# Designing a minibinder against a Lysobacter thioredoxin-like protein

The target, a thiol-disulfide isomerase or thioredoxin from Lysobacter, presents a largely helical site where nonpolar side chains lie among arginines and a glutamate. The chemical problem for a 63-residue minibinder is to cover the nonpolar surface while accommodating the charges around it. All structures and binding outcomes here are computed from models, not measured.

Target sequence: MRRLTALAGLALALAGAGAFAQPPVPAAAPATAPPARSASAAPALGDAAPEFLGLDRRGRPVKVSDYRGKPVVISFWAGWCAPCRRELPMLSTLQRSVGREHLQVIAVNLNEPQRDYDAFLRLNPGLDLDFIRDPGSAARYYGVRTVPNLFVVDRDGKLVQIHRGYSPEKIEQFVRELAPLLPPHAARKPGE

Starting binder: MKNLSPERREEVEIEAEIFIFLLFLQKEFPDNLMPIDVFEEIKSKLTPEEYEYLIRKYGHLGQ

Predicted complex (target, then binder):
């Protein structure tokens, strides 16, 4: 039966067995977040941010609650995404300028092959960012449809901003919206 | 800015966007001045002509 059905199984998911390298995650998924097709499936402003962000280089989960007490900027990106490659240097500068004591920037790779992800990191050693890799579920929990897609989480773990796309014209507003989330010393503004 | 290759133009535009970002950040956090080395990094990646262009075009954003 099993040896006979080796061919049969191949008419189905296994057809790509030689080319695919690995089986899909079992359909034991609720690990697959609901697609972001409805407002009830994606988080709204004011909601607790979805916990799971991706996997570190040891394969351990990275979670929003790991950064409680400071705001978190979460950017979903991919190496094929030209606007992402424009945004990432700005985010690196943000992280350097504010420091990890007051802000955490996390660059979440949108489930690219490990080899491509690793190559990007090797080619961009000057990006001072915490890079993690999403196997697909964090993007689904966050309702990410396109990249770049940036989320800001406040110090209490609440989603306070959602930005879709990147362009130079958005920079001023992004900075203005971010400033109130920083600690009193770092968030001091002229006239306030 | 004269006839830059598409690749060089993109590099200059990235530095311009970082420059704009730093000006707005500095405006919002005047007591937490950006490390001077970040502006020097931008300057070091550009020709003097390219850097002067950024100042002329965007320098007012730090006001």
């Amino acid at each position: 039966m099993r040896r006979l059905t080796a061919l049969a199984g191949l008419a189905l998911a296994l057809a790509g067995a030689g080319a695919f390298a690995q089986p899909p995650v079992p359909a034991a998924a609720p690990a697959t977040a609901p697609p972001a097709r409805s407002a009830s499936a994606a988080p709204a402003l004011g909601d607790a941010a979805p916990e799971f962000l991706g996997l570190d280089r040891r394969g351990r989960p990275v979670k929003v609650s790991d950064y409680r007490g400071k705001p978190v900027v979460i950017s979903f990106w991919a190496g094929w995404c030209a606007p992402c490659r424009r945004e990432l240097p700005m985010l690196s500068t943000l992280q350097r300028s504010v420091g990890r004591e007051h802000l955490q920037v996390i660059a979440v790779n949108l489930n690219e092959p490990q080899r491509d992800y690793d190559a990007f990191l090797r080619l961009n050693p000057g990006l001072d960012l915490d890079f993690i890799r999403d196997p697909g579920s964090a993007a689904r929990y966050y309702g990410v449809r396109t990249v770049p897609n940036l989320f800001v989480v406040d110090r209490d773990g609440k989603l306070v901003q959602i930005h879709r796309g990147y362009s130079p014209e958005k920079i001023e507003q992004f900075v203005r919206e971010l400033a109130p989330l920083l600690p009193p010393h770092a968030a001091r503004k002229p006239g306030e | 800015m004269k006839n830059l290759s598409p690749e060089r133009r993109e590099e200059v535009e990235i530095e311009a966007e970082i420059f704009i970002f730093l000006l707005f950040l500095q405006k919002e956090f005047p007591d937490n001045l950006m490390p001077i080395d970040v502006f020097e990094e931008i300057k070091s990646k550009l020709t003097p002509e390219e850097y002067e262009y950024l100042i002329r075009k965007y320098g007012h954003l730090g006001q």

Each design modifies the current lead, initially the starting binder, and is compared with it. Replacements are always in the binder, and residues numbered above 63 belong to the target.

## The first helix and its neighbors

E13R/F24H is predicted to destabilize the complex greatly. In the lead, E13 forms a salt bridge with target R86, and F24 rests on I171, E172 and V175. The variant yields no reliable pose, so charge repulsion and poorer nonpolar packing are only possible explanations.

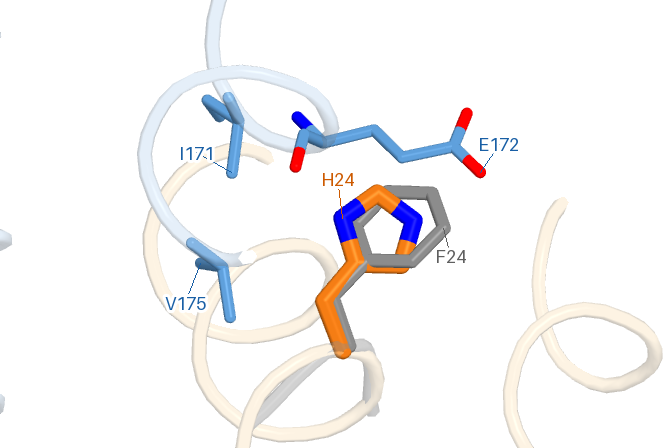
F24H overlaid on the earlier pose beside target I171, E172 and V175, with the old side chain gray, the new one orange and target residues blue. Dashes in these pictures mark polar contacts in a single prediction; the discussion ignores those that don't recur across predictions.

With E13Q/E41D, the binder is expected to bind about as strongly as before. Q13 only grazes R86 and P168, while D41, in the second helix, keeps the salt bridge to R96. The binder shifts and its E10 pairs with R86, perhaps compensating for the neutralized E13.

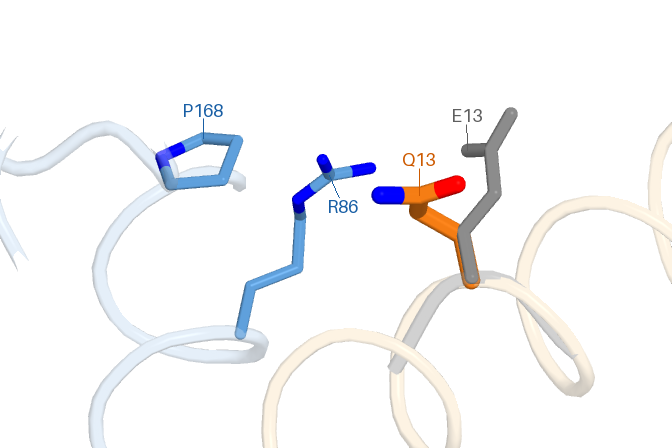
E13Q near target R86 and P168, with the old binder overlaid on the new pose.

For L25I/F29Q, predicted binding holds. In a shifted pose, I25 packs against V175, which L25 only brushed. In the loop, Q29 gives up the contact F29 made with L182, but stays against A179 and hydrogen bonds to its backbone. Neither design that ties with the lead is kept.

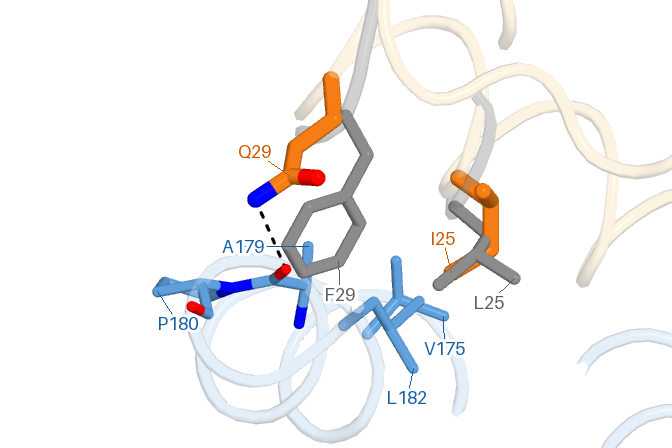
L25I/F29Q near target V175, A179 and L182, with the old binder overlaid on the new pose.

The F21Y/D37F variant falls far short of the current lead in predicted binding and has no dependable pose. F21 normally sits among M90, T93, L94, I171 and V175, whereas D37 has no consistent partner. Burying a hydroxyl in that mostly nonpolar pocket could be costly, although D37F may contribute.

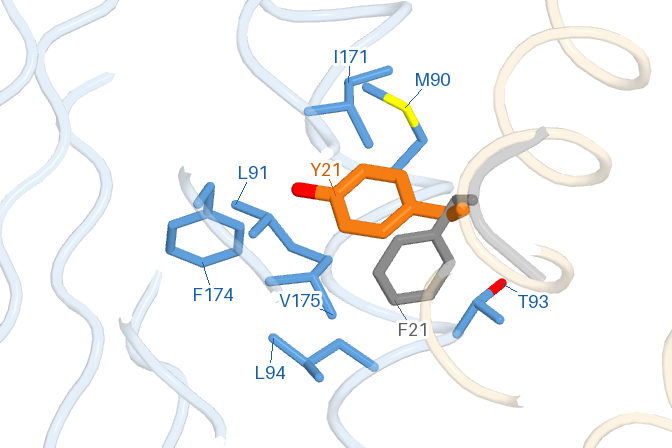
F21Y among target M90, T93, L94, I171 and V175.

With I20Y/D31L, modelled binding deteriorates sharply. I20 lay against I171, but Y20 merely skims E172, and neither residue at loop position 31 holds a stable contact. The pose moves and binder E17 loses Y166 and P168, suggesting that the larger side chain unseats the helix.

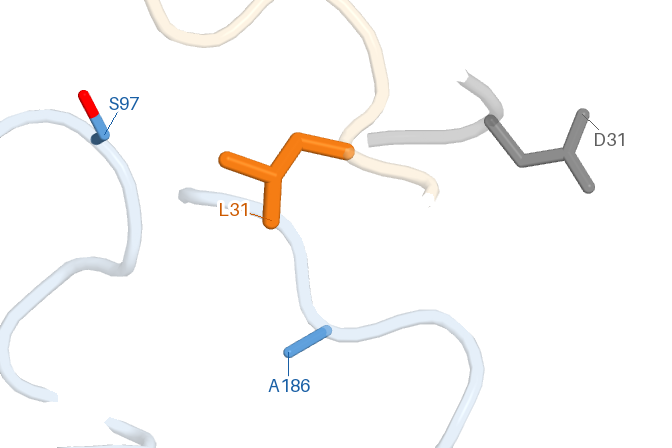
D31L near target S97 and A186, with the old binder overlaid on the new pose.

## The face toward R86 and P89

E17L/I18T strongly destabilizes the modelled complex. L17 contacts R86, M90, Y166 and I171, but cannot reproduce the glutamate's salt bridge to R86 or hydrogen bond to Y166. T18 keeps T93 and loses P89, and binder E13 also parts from R86 as the pose shifts. The added packing at position 17 apparently cannot offset these losses.

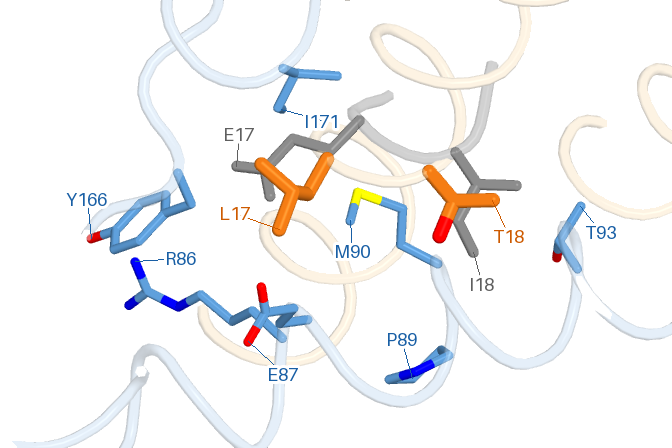
E17L/I18T beside target R86, P89, M90, T93, Y166 and I171.

A binder carrying I14W/F21L is predicted to bind much less strongly, and no trustworthy pose emerges. Tryptophan may crowd R86 and P89, where I14 rested, while leucine may underfill the F21 pocket.

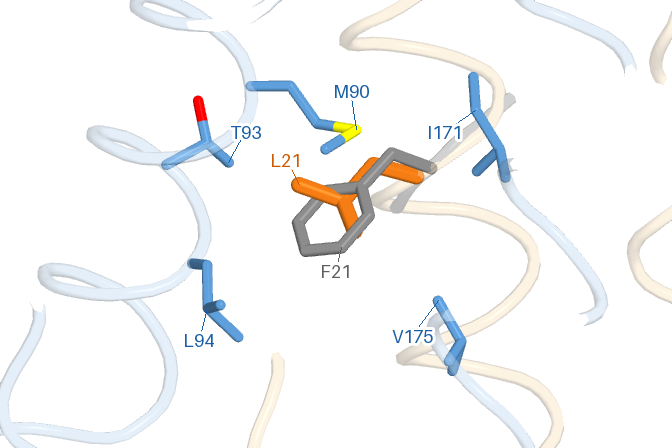
F21L overlaid on the earlier pose among target M90, T93, L94, I171 and V175.

## The connecting loop and adjoining helices

For E13V/F29E, predicted binding worsens. V13 touches R86 without pairing with its charge, and E29 trades packing on A179 and L182 for a salt bridge to R188. Because removing the charge at position 13 was tolerated earlier, that loss alone is an incomplete explanation.

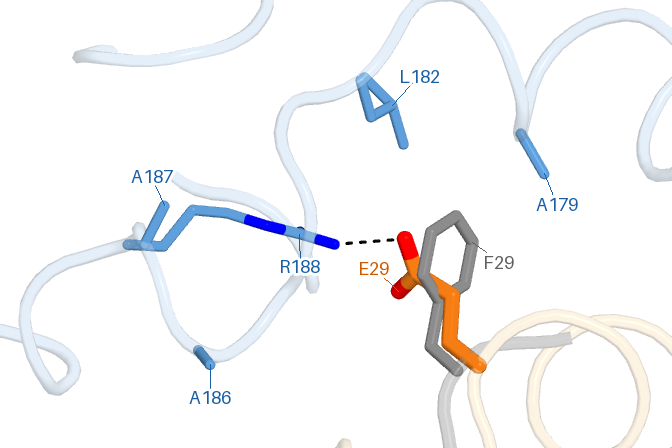
F29E near target A179, L182 and R188.

The L25F/F29L variant outperforms the current lead in predicted binding. Where L25 made only glancing contacts, F25 packs against S97 and V98. L29 retains L182, and the shifted pose brings binder V38 onto T93. The ring plausibly covers surface that leucine left open, though the two effects cannot be separated. This design becomes the lead.

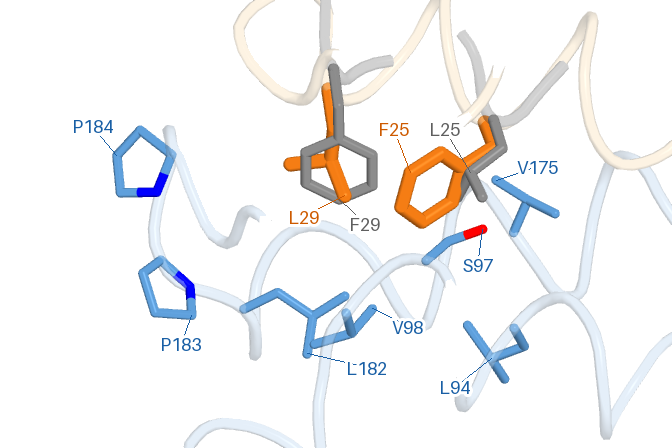
L25F/F29L beside target S97, V98 and L182.

With F24V/E28L, computed binding holds steady and the lead stands. V24 keeps E172 and V175 but loses I171, while L28 keeps V175 and R176 but loses A179. A new hydrogen bond from binder D31 to H185 may help balance the reduced packing.

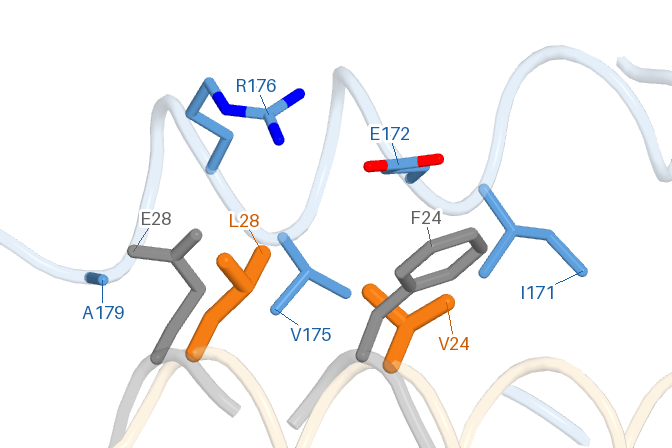
F24V/E28L near target I171, E172, V175, R176 and A179.

## The pocket and its rim

E17D/P35I stabilizes the modelled complex and is carried forward. The shorter D17 preserves the R86 salt bridge, the Y166 hydrogen bond and the P168 contact. Position 35 has no persistent target contact before or after. The contacts do not explain the gain, though removing a proline could affect the second helix.

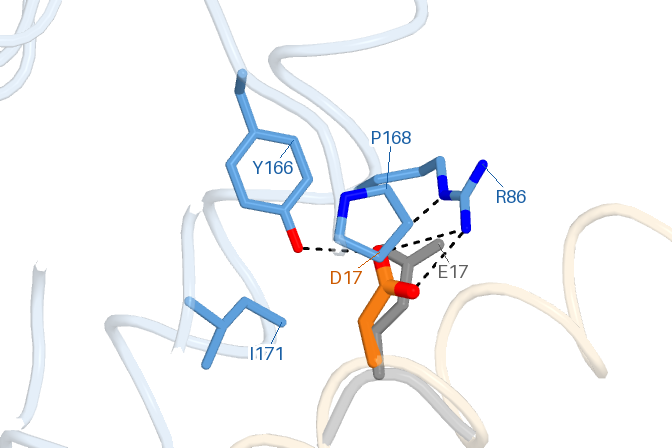
E17D beside target R86, Y166 and P168.

After F21M/F24D, the binder is expected to bind far less strongly. M21 reaches M90, I171 and V175 but no longer T93 or L94. D24 loses I171 and V175 and puts a negative charge beside E172. Incomplete pocket filling and repulsion are both likely costs.

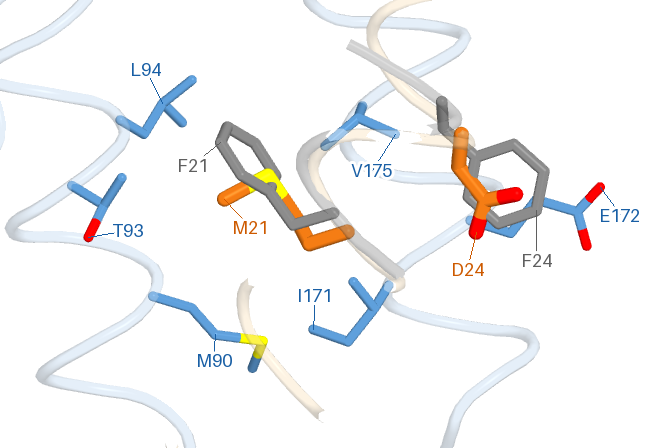
F21M/F24D among target M90, T93, L94, I171, E172 and V175.

For F21R/E28D, predicted binding worsens greatly, with no credible pose. Arginine would bring a charge into the nonpolar pocket, and aspartate shortens a side chain that lay against V175 and A179. The former seems the likelier cause, since every design replacing F21 has fared poorly.

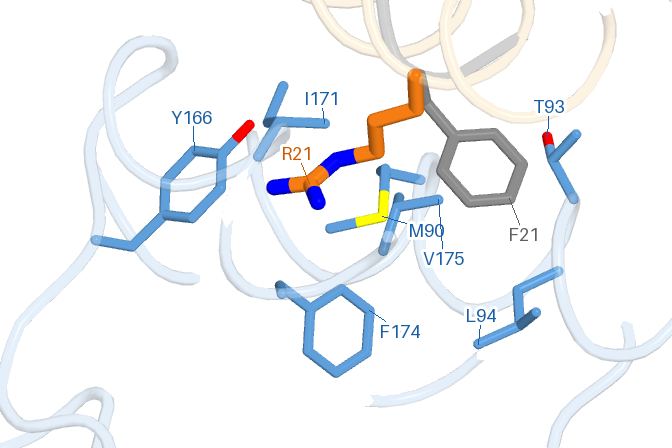
F21R overlaid on the earlier pose among target M90, T93, L94, I171 and V175.

The I20F/F24L variant trails the current lead in modelled binding. F20 adds P168 to the I171 contact, while L24 loses I171. Elsewhere, binder E13 leaves R86 and F21 leaves T93. Since valine was tolerated at position 24, the ring at position 20 is suspect, as it was with tyrosine.

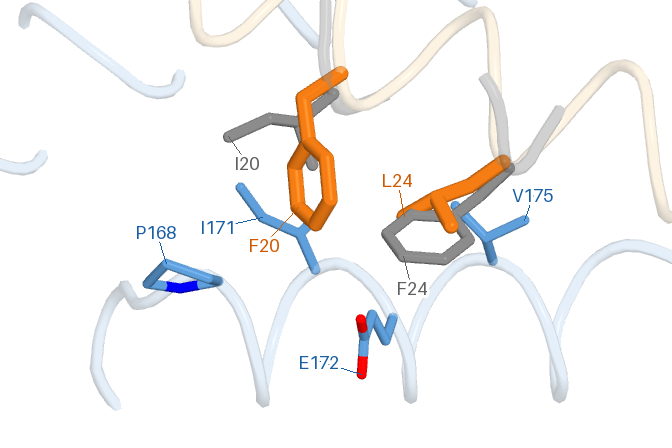
I20F/F24L beside target P168, I171, E172 and V175.

## The periphery

With L33P/I36A, predicted binding improves, and this design takes over as lead. P33 meets A187, where L33 had no lasting contact, and position 36 remains without a regular partner. Binder N32 gains packing on S97, and M34 on R96. Proline may stiffen the loop favorably, but I36A could share the credit.

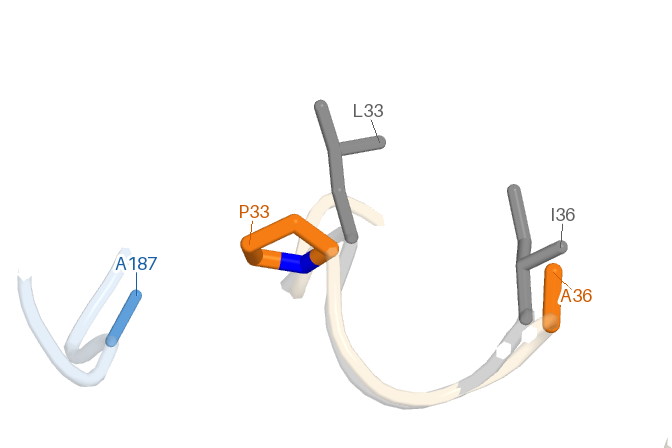
L33P/I36A, with target A187.

I14Y/M34T is predicted to destabilize the complex substantially. Y14 keeps P89 but loses R86, and T34 keeps S97 but loses R96. The salt bridges from binder E10 to R85 and E13 to R86 also disappear. As with tryptophan, a large ring at position 14 may disturb this end of the helix.

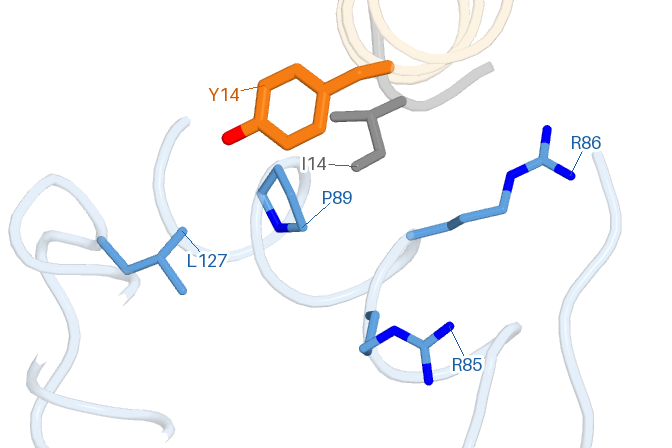
I14Y near target R85, R86 and P89.

Given E10W/E28H, the binder should bind about as strongly according to the model, so the lead is unchanged. W10 exchanges the R85 salt bridge for packing on A82 and R85, and H28 adds R176 to the A179 contact. These edge positions appear to accept varied chemistry.

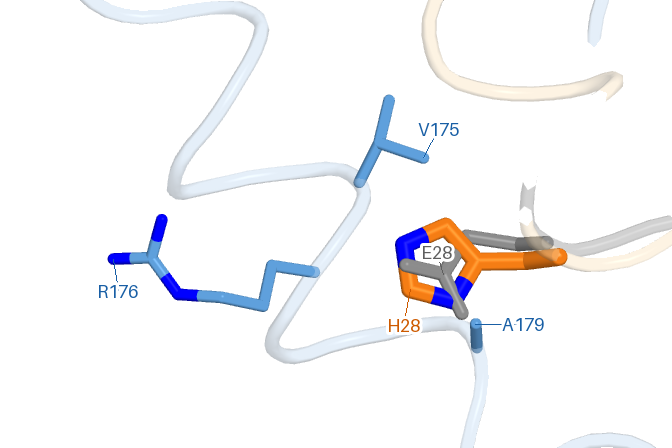
E10W/E28H, showing position 28 near target V175, R176 and A179.

## What the target favors

The best design combines L25F/F29L, E17D/P35I and L33P/I36A. It has a confidently modelled interface and is predicted to bind far better than the starting binder.

Final binder: MKNLSPERREEVEIEADIFIFLLFFQKELPDNPMIADVFEEIKSKLTPEEYEYLIRKYGHLGQ

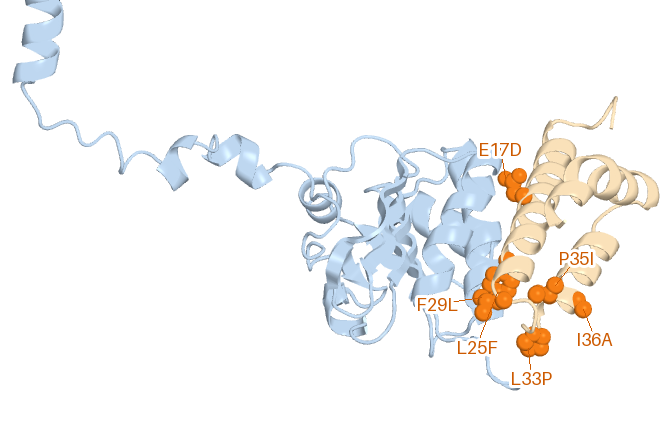
The final complex, with the target pale blue, the binder pale orange and side chains that differ from the start as orange spheres.

Because replacements came in pairs, preferences at individual positions remain inferences. The predictions favor phenylalanine at binder position 21, in the pocket of target M90, T93, L94, I171 and V175. Around it, they favor isoleucines at 14, 18 and 20, a nonpolar residue at 24, and F25 against S97 and V98, together with L29.

At the charged margins, the models favor a carboxylate at binder position 17 that engages both R86 and Y166, and an acid at 41 facing R96. P33 and M34 extend the interface toward A187, R96 and S97. Binder positions 10 and 28 appear more permissive, and 13 accepts glutamine.

The predictions discourage replacing F21, putting aromatic rings at 14 or 20, making 17 nonpolar, or placing histidine or aspartate at 24, beside target I171, E172 and V175.